# An antibody Fv against a HIT domain, mutation by mutation

The starting design is an antibody Fv modelled with both its heavy and light chains against a HIT domain from Betaproteobacteria. Nothing here is measured: every structure and every effect on binding is a prediction.

Target: MQHHAPSPYLCPFCAIAAGAESDAVVFNDGKAIGVLGLHQKVGNEGHILVMPVGHFENLYELPSELTGHLFLVTQLLARGIKRAFGTDGITVLQNNEPAGDQDVWHAHIHVIPRFTGDQFHARQGAFMPLAERAKLATTIRAALQSAGT

Starting design: VH: DVQLQESGPSLVKPSQTLSLTCSVTGDSNIFMSRSWIRKFPGNRLEYMGYVGLLDYTYYNPSLKSRISITRDTSKNQYYLDLNSVTTEDTATYYCANSNFDYWGQGTLVTVSA VL: DIVLTQSPATLSVTPGNSVSLSCRASQSIGSSLHWYQQKSHESPRLLIKYADILESGIPSRFRGRGRGTRFRLSINSVETEDFGMYFCQQNYDLIDTFGGGTKLEIK

Folding the sequences together gives this model.
């Protein structure tokens, strides 16, 4: 398989797995992490990323059982986001390679809060500081705990 | 502070089932999966498996037909059952968070007639 | 399974001298390699995570490096409290594995 990451690659998601930006993390079971993305769209705040702790560049390189685990985590977090923000829907997507819109070379699944009429595809995300992402993370964690998991 | 502690018998006879309990206190992360690891007399470590989200388990293939790892989330306890033990299963058994930041104290289990 | 091979099995050192321990993986695991210390009658203690990140509270004389299949743990100016077993561990996939260990002992 062709790799697209530069050599060397300072992977930001490996840094998160090692403890960076822990205030933005909403899920960590030692195998997978759910974290608030750096960029958030106004009106769709609560966009999280689900990723393995190990470095796999894309979907094709994930071991099959880890792939299944990531999607179970995605399901859990989608329910949490829906409860936390009262969404009308959830978009789940996973991008591979530059033509597939991948821009971080560590496999990750997007879980995005959606609302009727939200104009999601017409808007661009903006950087959200860690302190603000931490507030969103607190809300999401609370929703996950109240669900009784 | 996260604390893990193993408990169970220190002596088990060959062909019996080894059963251990890991009790966890002080952990606010309700999603953390927990793993069992053992250390043989020669200081070799072996990862045995874990239990986590939705009671999903992963087991080391070398143990797959003999091992069962379960949990009781209301007690925050994690259990190891290893069936049909032999003297080669003599080891110190540890439980740990699956990112291995916290380990239990370990419990020595001797398998002998 | 990903096999981790540690060498040497035993390393004898006079306190004050520096040492380097080796861990080799049977396949590339990126930076997903972690180092533990285990002293007699104690549980393993995390020293280095993700090849080169020092865990909080660990003395700066410990240093990790490596990527892919070859990793090293260095201890500058070994102190008497450093003697014991050292293990590497990988978490690249769902099934973790450990190296066989290096015993660091007083010369």
């Amino acid at each position: 398989m062709q790799h697209h990451a530069p050599s060397p690659y300072l992977c930001p998601f490996c840094a998160i797995a090692a403890g960076a930006e822990s205030d933005a993390v909403v899920f960590n079971d030692g195998k997978a992490i759910g974290v608030l993305g750096l960029h958030q769209k106004v009106g769709n705040e609560g966009h999280i990323l689900v990723m393995p702790v190990g470095h796999f560049e894309n979907l094709y390189e994930l071991p099959s059982e880890l792939t299944g685990h990531l999607f179970l985590v995605t399901q859990l977090l989608a329910r949490g986001i829906k409860r936390a923000f009262g969404t009308d829907g959830i978009t789940v997507l996973q991008n591979n390679e530059p033509a597939g819109d991948q821009d971080v070379w560590h496999a990750h699944i997007h879980v995005i809060p959606r609302f009727t009429g939200d104009q999601f595809h017409a808007r661009q995300g903006a950087f959200m500081p860690l302190a603000e992402r931490a507030k969103l993370a607190t809300t999401i964690r609370a929703a996950l705990q109240s669900a009784g998991t | 502070d996260v604390q893990l502690q193993e408990s169970g018998p220190s002596l088990v006879k060959p062909s019996q089932t080894l059963s251990l309990t890991c009790s966890v206190t002080g952990d606010s992360n309700i999603f953390m999966s927990r793993s069992w690891i053992r250390k043989f007399p020669g200081n070799r470590l072996e990862y045995m498996g874990y239990v986590g989200l939705l009671d999903y388990t992963y087991y080391n293939p070398s143990l797959k037909s003999r091992i069962s790892i379960t949990r009781d989330t209301s007690k925050n306890q994690y259990y190891l059952d290893l069936n049909s033990v032999t003297t080669e299963d003599t080891a110190t058994y540890y439980c740990a968070n699956s990112n291995f930041d916290y380990w239990g104290q370990g419990t020595l289990v001797t398998v002998s007639a | 399974d990903i096999v981790l091979t540690q060498s040497p099995a035993t390393l004898s050192v006079t306190p004050g001298n520096s040492v380097s321990l080796s861990c080799r993986a049977s396949q590339s695991i990126g930076s997903s390699l972690h180092w533990y210390q285990q002293k007699s009658h104690e549980s393993p203690r995390l020293l280095i995570k993700y090849a080169d990140i020092l865990e909080s509270g660990i003395p700066s004389r410990f240093r990790g490096r490596g990527r892919g299949t070859r990793f090293r743990l260095s201890i500058n100016s070994v102190e008497t409290e450093d003697f014991g077993m050292y293990f590497c561990q990988q978490n690249y996939d769902l099934i973790d594995t450990f190296g066989g260990g290096t015993k660091l002992e007083i010369k």

Numbering runs sequentially along each chain. Binder residues are labelled heavy or light, and all others belong to the target.

Heavy F31 and heavy L53 cover a hydrophobic patch formed by F27, L76 and L144, while heavy I30 meets Q145 and heavy Y58 meets E65. Light L94 lies against K31, E65 and L66, and light D96 forms a salt bridge with K31. Light Y92 rests on H55 and F56. Each step mutates the best design so far, called the template.

## The light-chain contacts and heavy CDR1

Step 1 is heavy S28L + light K49L + light I53M + light Y92V, and this variant is predicted to bind worse. Light V92 still reaches F56 but loses the tyrosine's hydrogen bond to the H55 backbone, and light L49 loses the lysine's bond to the A18 backbone. New contacts, including light M53 on A15, apparently fail to compensate.

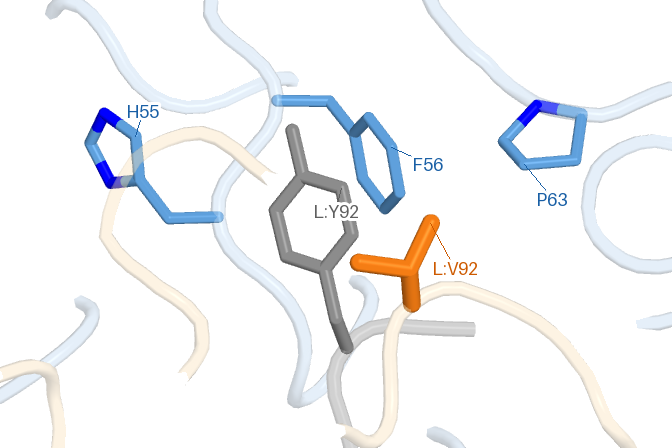
Light Y92V near target H55, F56 and P63, with the old side chain gray, the new one orange and target residues blue. Each close-up shows one of several predicted models, with close polar atoms joined by dashes; the description keeps to bonds found in a majority of the models.

With heavy F31R + light N91E in place for step 2, the binder is expected to bind far worse. It has no reliable pose. Heavy F31 covered F27 and L144, a greasy surface that probably suits arginine poorly, though the new charge at light 91, formerly brushing V53 and G54, may contribute.

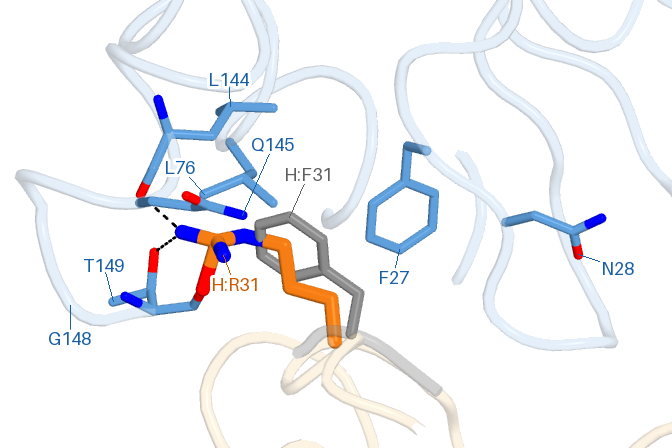
Heavy F31R with target residues including F27, L76 and L144.

In step 3, heavy F31Y + heavy M32R + heavy Y50Q + heavy Y56N leaves predicted binding about the same. Heavy Y31 keeps a ring on the patch, against L76 and L144. Heavy R32 and heavy Q50 only graze the target, like their predecessors, and heavy N56 picks up L72. The starting design remains the template.

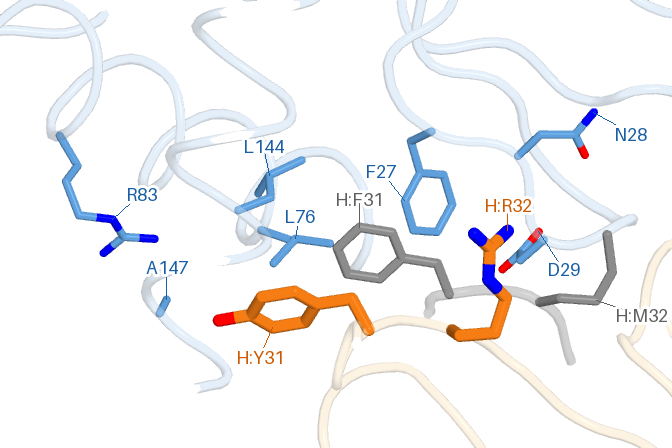
Heavy F31Y + heavy M32R near target F27, N28, L76 and L144.

## Heavy CDR2 and light CDR3

Step 4 brings heavy S28Q + heavy I30S + heavy Y58R + light L94W, and the prediction is far weaker binding. No dependable pose emerges. Tryptophan may be too bulky for the place light L94 held among K31, E65 and L66, but the heavy side chains that met Q145 and E65 change too.

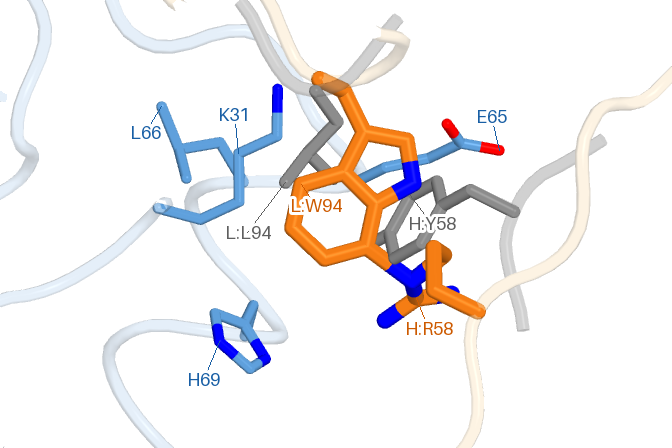
Light L94W + heavy Y58R near target K31, E65, L66 and H69.

With heavy L53F + heavy S98T, step 5 is expected to bind far better. Heavy F53 keeps the leucine's contacts with F27 and L76 and adds V73. Heavy T98 sits against G30 and K31, where serine only skimmed D29 and G30. Both larger side chains plausibly fill spare room, and the pair enters the template together.

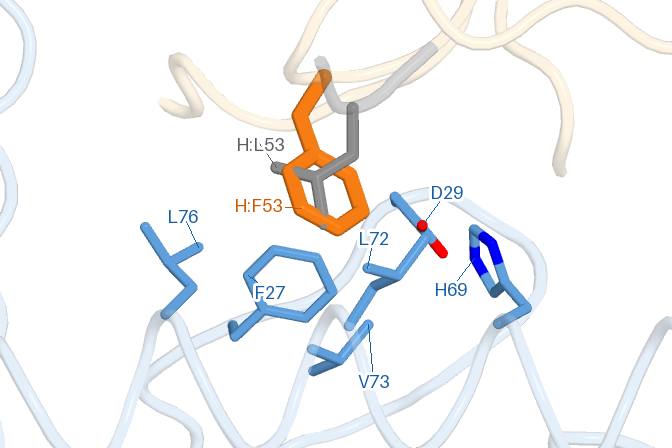
Heavy L53F among target residues including F27, V73 and L76.

In step 6, heavy I30S + heavy M32Y + light L94D + light I95W sharply weakens predicted binding. The binder cannot be placed with confidence. Light L94 lay against K31, E65, L66 and H69, so aspartate there would trade hydrophobic contact for a negative charge beside E65, one possible cause among these mutations.

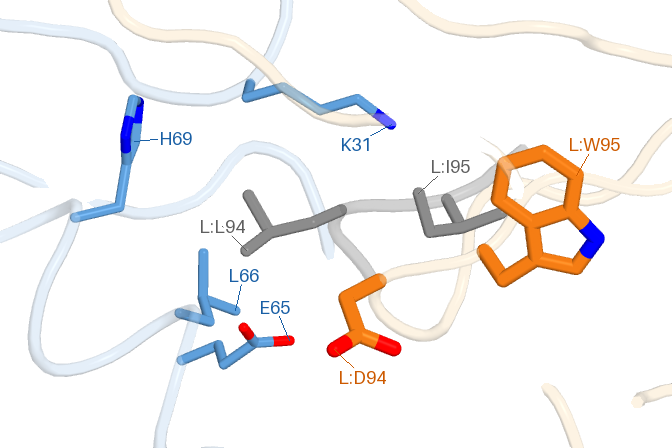
Light L94D + light I95W, laid onto the earlier pose, near target K31, E65, L66 and H69.

Step 7 is light S31T + light I95L, a variant predicted to bind better. The old side chains brushed C14 and K31 respectively, and neither replacement holds a steady contact. Heavy Y58 regains E65 while light L94 loses H69, so the contacts do not clearly explain the gain. Both mutations carry forward.

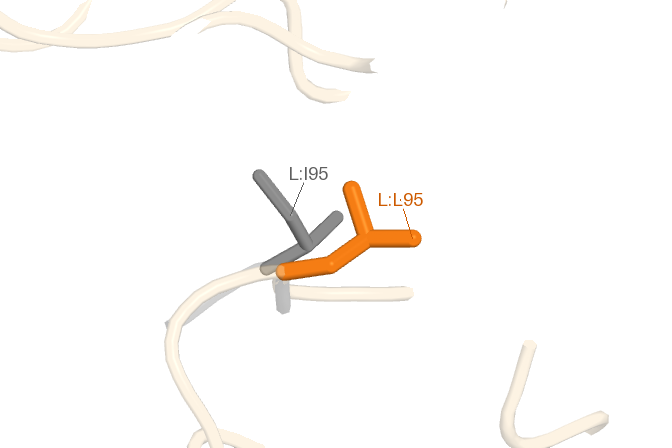
Light I95L, with no target residue close enough to draw.

With heavy G52S + light I53V in step 8, modelled binding is far worse. Light V53 loses the isoleucine's contact with A18. Heavy 52 has no steady contact either way, but its neighbor heavy F53 lets go of H69, L72 and V73. The loop may need glycine's flexibility to position that ring.

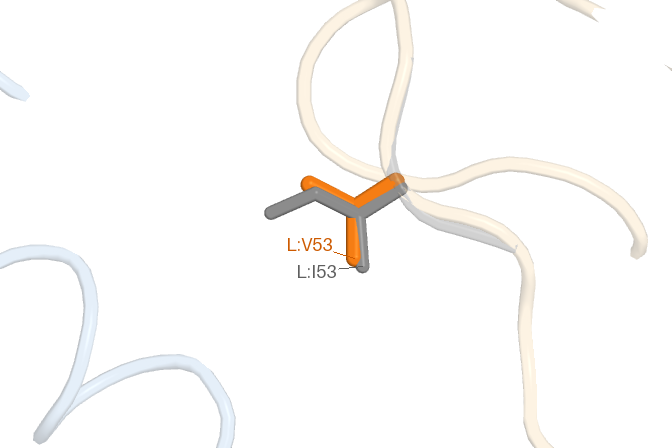
Light I53V, with the old binder laid onto the new pose and no target residue close enough to draw.

In step 9, heavy N29H + heavy Y58N + heavy N99T + light I53L greatly weakens computed binding. Heavy H29 loses a hydrogen bond to the N28 backbone, and heavy N58 and light L53 retain only glancing contact with E65 and A18 respectively. Heavy T99 stays marginal. New hydrogen bonds to the D29 and G30 backbones seem insufficient to offset the losses.

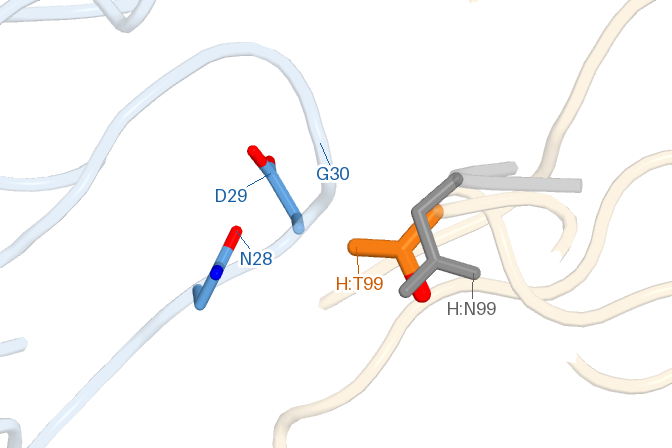
Heavy N99T near target N28, D29 and G30.

## The aromatic side chains

Step 10 tries heavy F31S + light Y92D, and the forecast is far worse binding. There is no trustworthy pose. Heavy F31 covered F27, L76 and L144, and light Y92 lay along G54, H55 and F56. Small polar side chains probably cannot replace those broad surfaces.

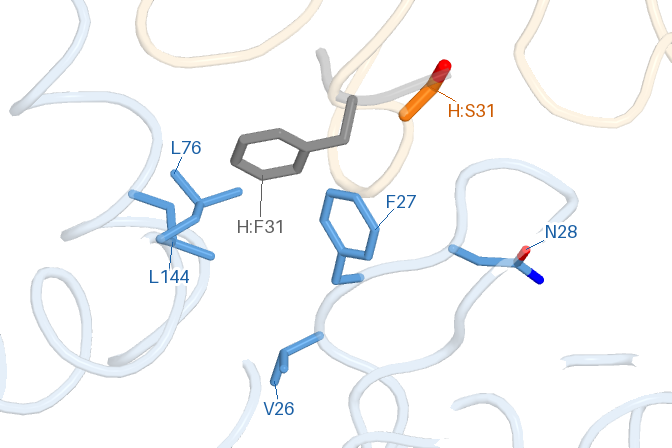
Heavy F31S with target residues including F27, L76 and L144.

With heavy L54F + heavy Y56I + heavy F100L + light G30S, step 11 is predicted to bind better. Heavy L54 hardly reached R79, whereas heavy F54 lies on L76, A147 and G148. Heavy 56 trades L72 for L76, light S30 grazes H55, and heavy 100 still has no steady contact.

The pose also shifts, taking heavy F53 from H69 and L72 to L144 and bringing heavy F31 against R141. Fuller coverage of the hydrophobic patch is a reasonable explanation, though no single mutation can be credited. This variant becomes the template.

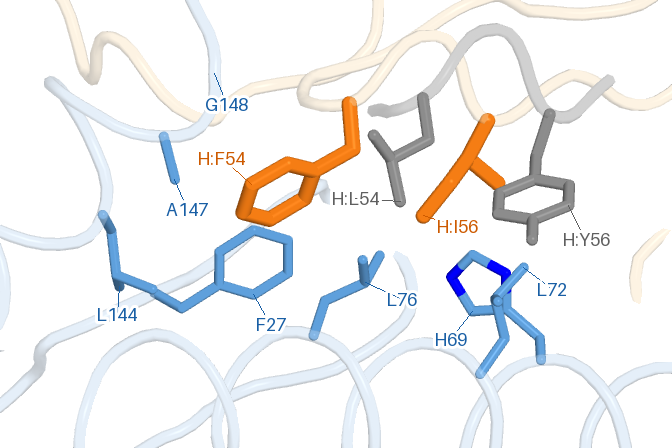
Heavy L54F + heavy Y56I near target L72, L76, A147 and G148.

In step 12, heavy F53Q + heavy T98Y + light Y50W + light D93I severely weakens predicted binding. The pose becomes uncertain. Glutamine puts a polar group where heavy F53 met F27, L144 and G148, and the larger rings may crowd K31 and V53. Light D93's side chain, which lay against P63 and E65, also loses its ability to hydrogen-bond.

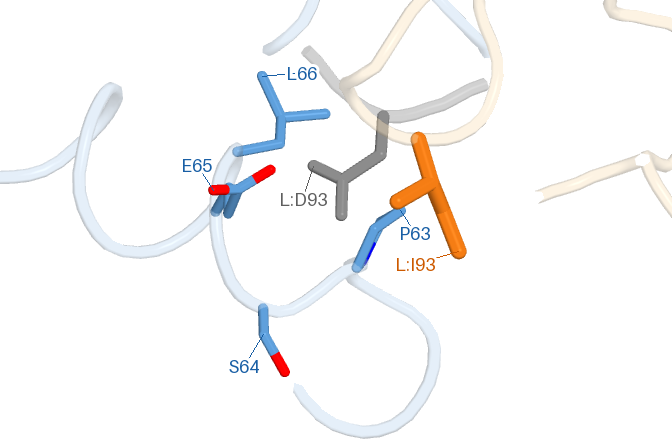
Light D93I, laid onto the earlier pose, near target P63, S64, E65 and L66.

## Contacts along the target's backbone

Step 13 is heavy S33G + light I53V, and binding is computed to be about the same. Heavy G33 gives up serine's other contacts with D29 but keeps the bond between backbones, which needs no side chain. Light 53 now lacks steady contact as either residue, so this does not settle its role in step 8. The template stays.

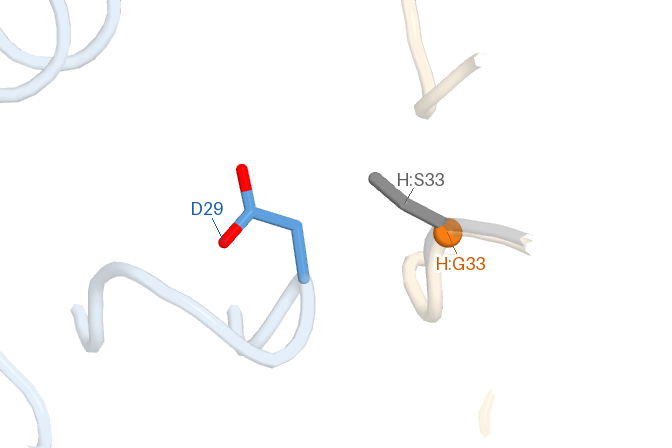
Heavy S33G beside target D29.

With heavy S28T + light D93G, step 14 is expected to bind much like the template and is not adopted. Heavy 28 remains out of steady contact. Light G93 keeps its backbone bond to K31 but loses aspartate's contacts with P63, E65 and L66. Removing a negative charge near E65 may balance that loss.

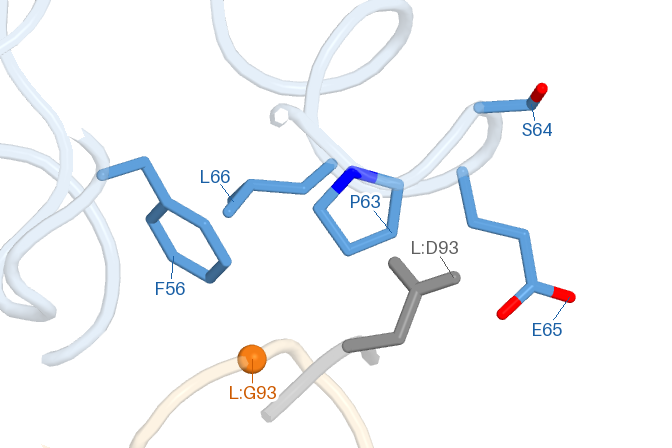
Light D93G near target F56, P63, E65 and L66.

In step 15, heavy N29K + light Y50N has little effect on predicted binding, so the template holds. Heavy K29 drops the bond to the N28 backbone, and light N50 drops the tyrosine's contacts with V53 and G54. These may be dispensable, or offset as heavy F31 gains Q145 and light L94 bonds to K31.

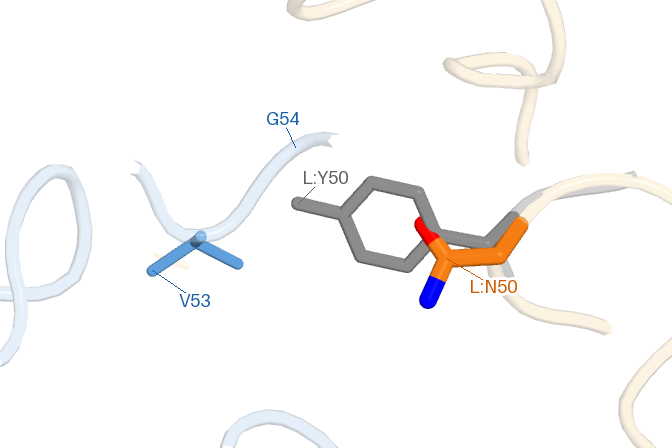
Light Y50N beside target V53 and G54.

Step 16 is heavy F31K + heavy M32D, a variant predicted to bind far worse. Heavy K31 abandons F27, R141 and L144, while heavy D32 leaves D29 and G30 and merely brushes N28. Neighboring residues lose their bonds to the N28 and D29 backbones. Losing the ring and adding an acid near D29 probably unseats the loop.

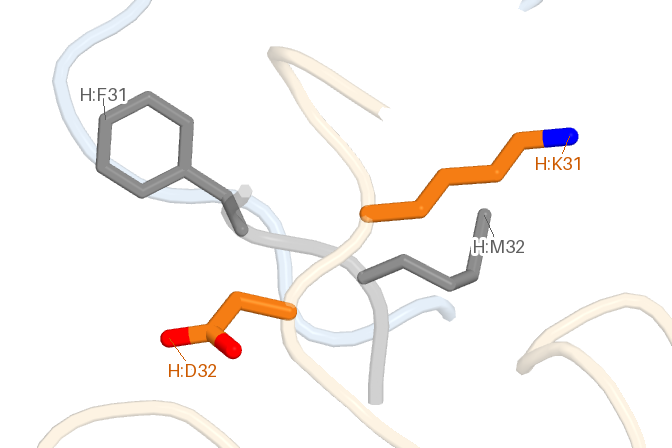
Heavy F31K + heavy M32D, with the old binder laid onto the new pose and no target residue close enough to draw.

## The whole interface

The best design is the template from step 11, predicted to bind far better than the start and with a confidently modelled interface. It carries heavy L53F + L54F + Y56I + S98T + F100L and light G30S + S31T + I95L.

Final design: VH: DVQLQESGPSLVKPSQTLSLTCSVTGDSNIFMSRSWIRKFPGNRLEYMGYVGFFDITYYNPSLKSRISITRDTSKNQYYLDLNSVTTEDTATYYCANTNLDYWGQGTLVTVSA VL: DIVLTQSPATLSVTPGNSVSLSCRASQSISTSLHWYQQKSHESPRLLIKYADILESGIPSRFRGRGRGTRFRLSINSVETEDFGMYFCQQNYDLLDTFGGGTKLEIK

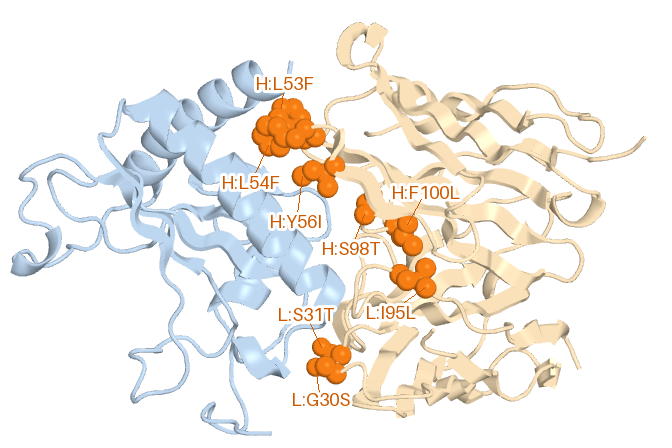
The final complex, with the target pale blue, the binder pale orange and side chains that differ from the start as orange spheres.

The predictions favor broad hydrophobic cover over target F27, L76 and L144, supplied by rings at heavy 31, 53 and 54 alongside heavy I56. Phenylalanine or tyrosine appears to serve at heavy 31, whereas every variant with arginine, lysine or serine there fares far worse, always in company with another mutation.

Around target K31 and E65, they favor threonine at heavy 98, leucine at light 94 and tyrosine at heavy 58. Light D96 keeps its salt bridge to K31, although no step tests it. Heavy 29 and 33 and light 50 and 93 look more forgiving, despite their contacts.

Because the mutations come in groups, the cautions are inferences. The predictions favor keeping glycine at heavy 52, avoiding a charge or a bulky ring at light 94, and keeping charged or small polar side chains off the hydrophobic patch.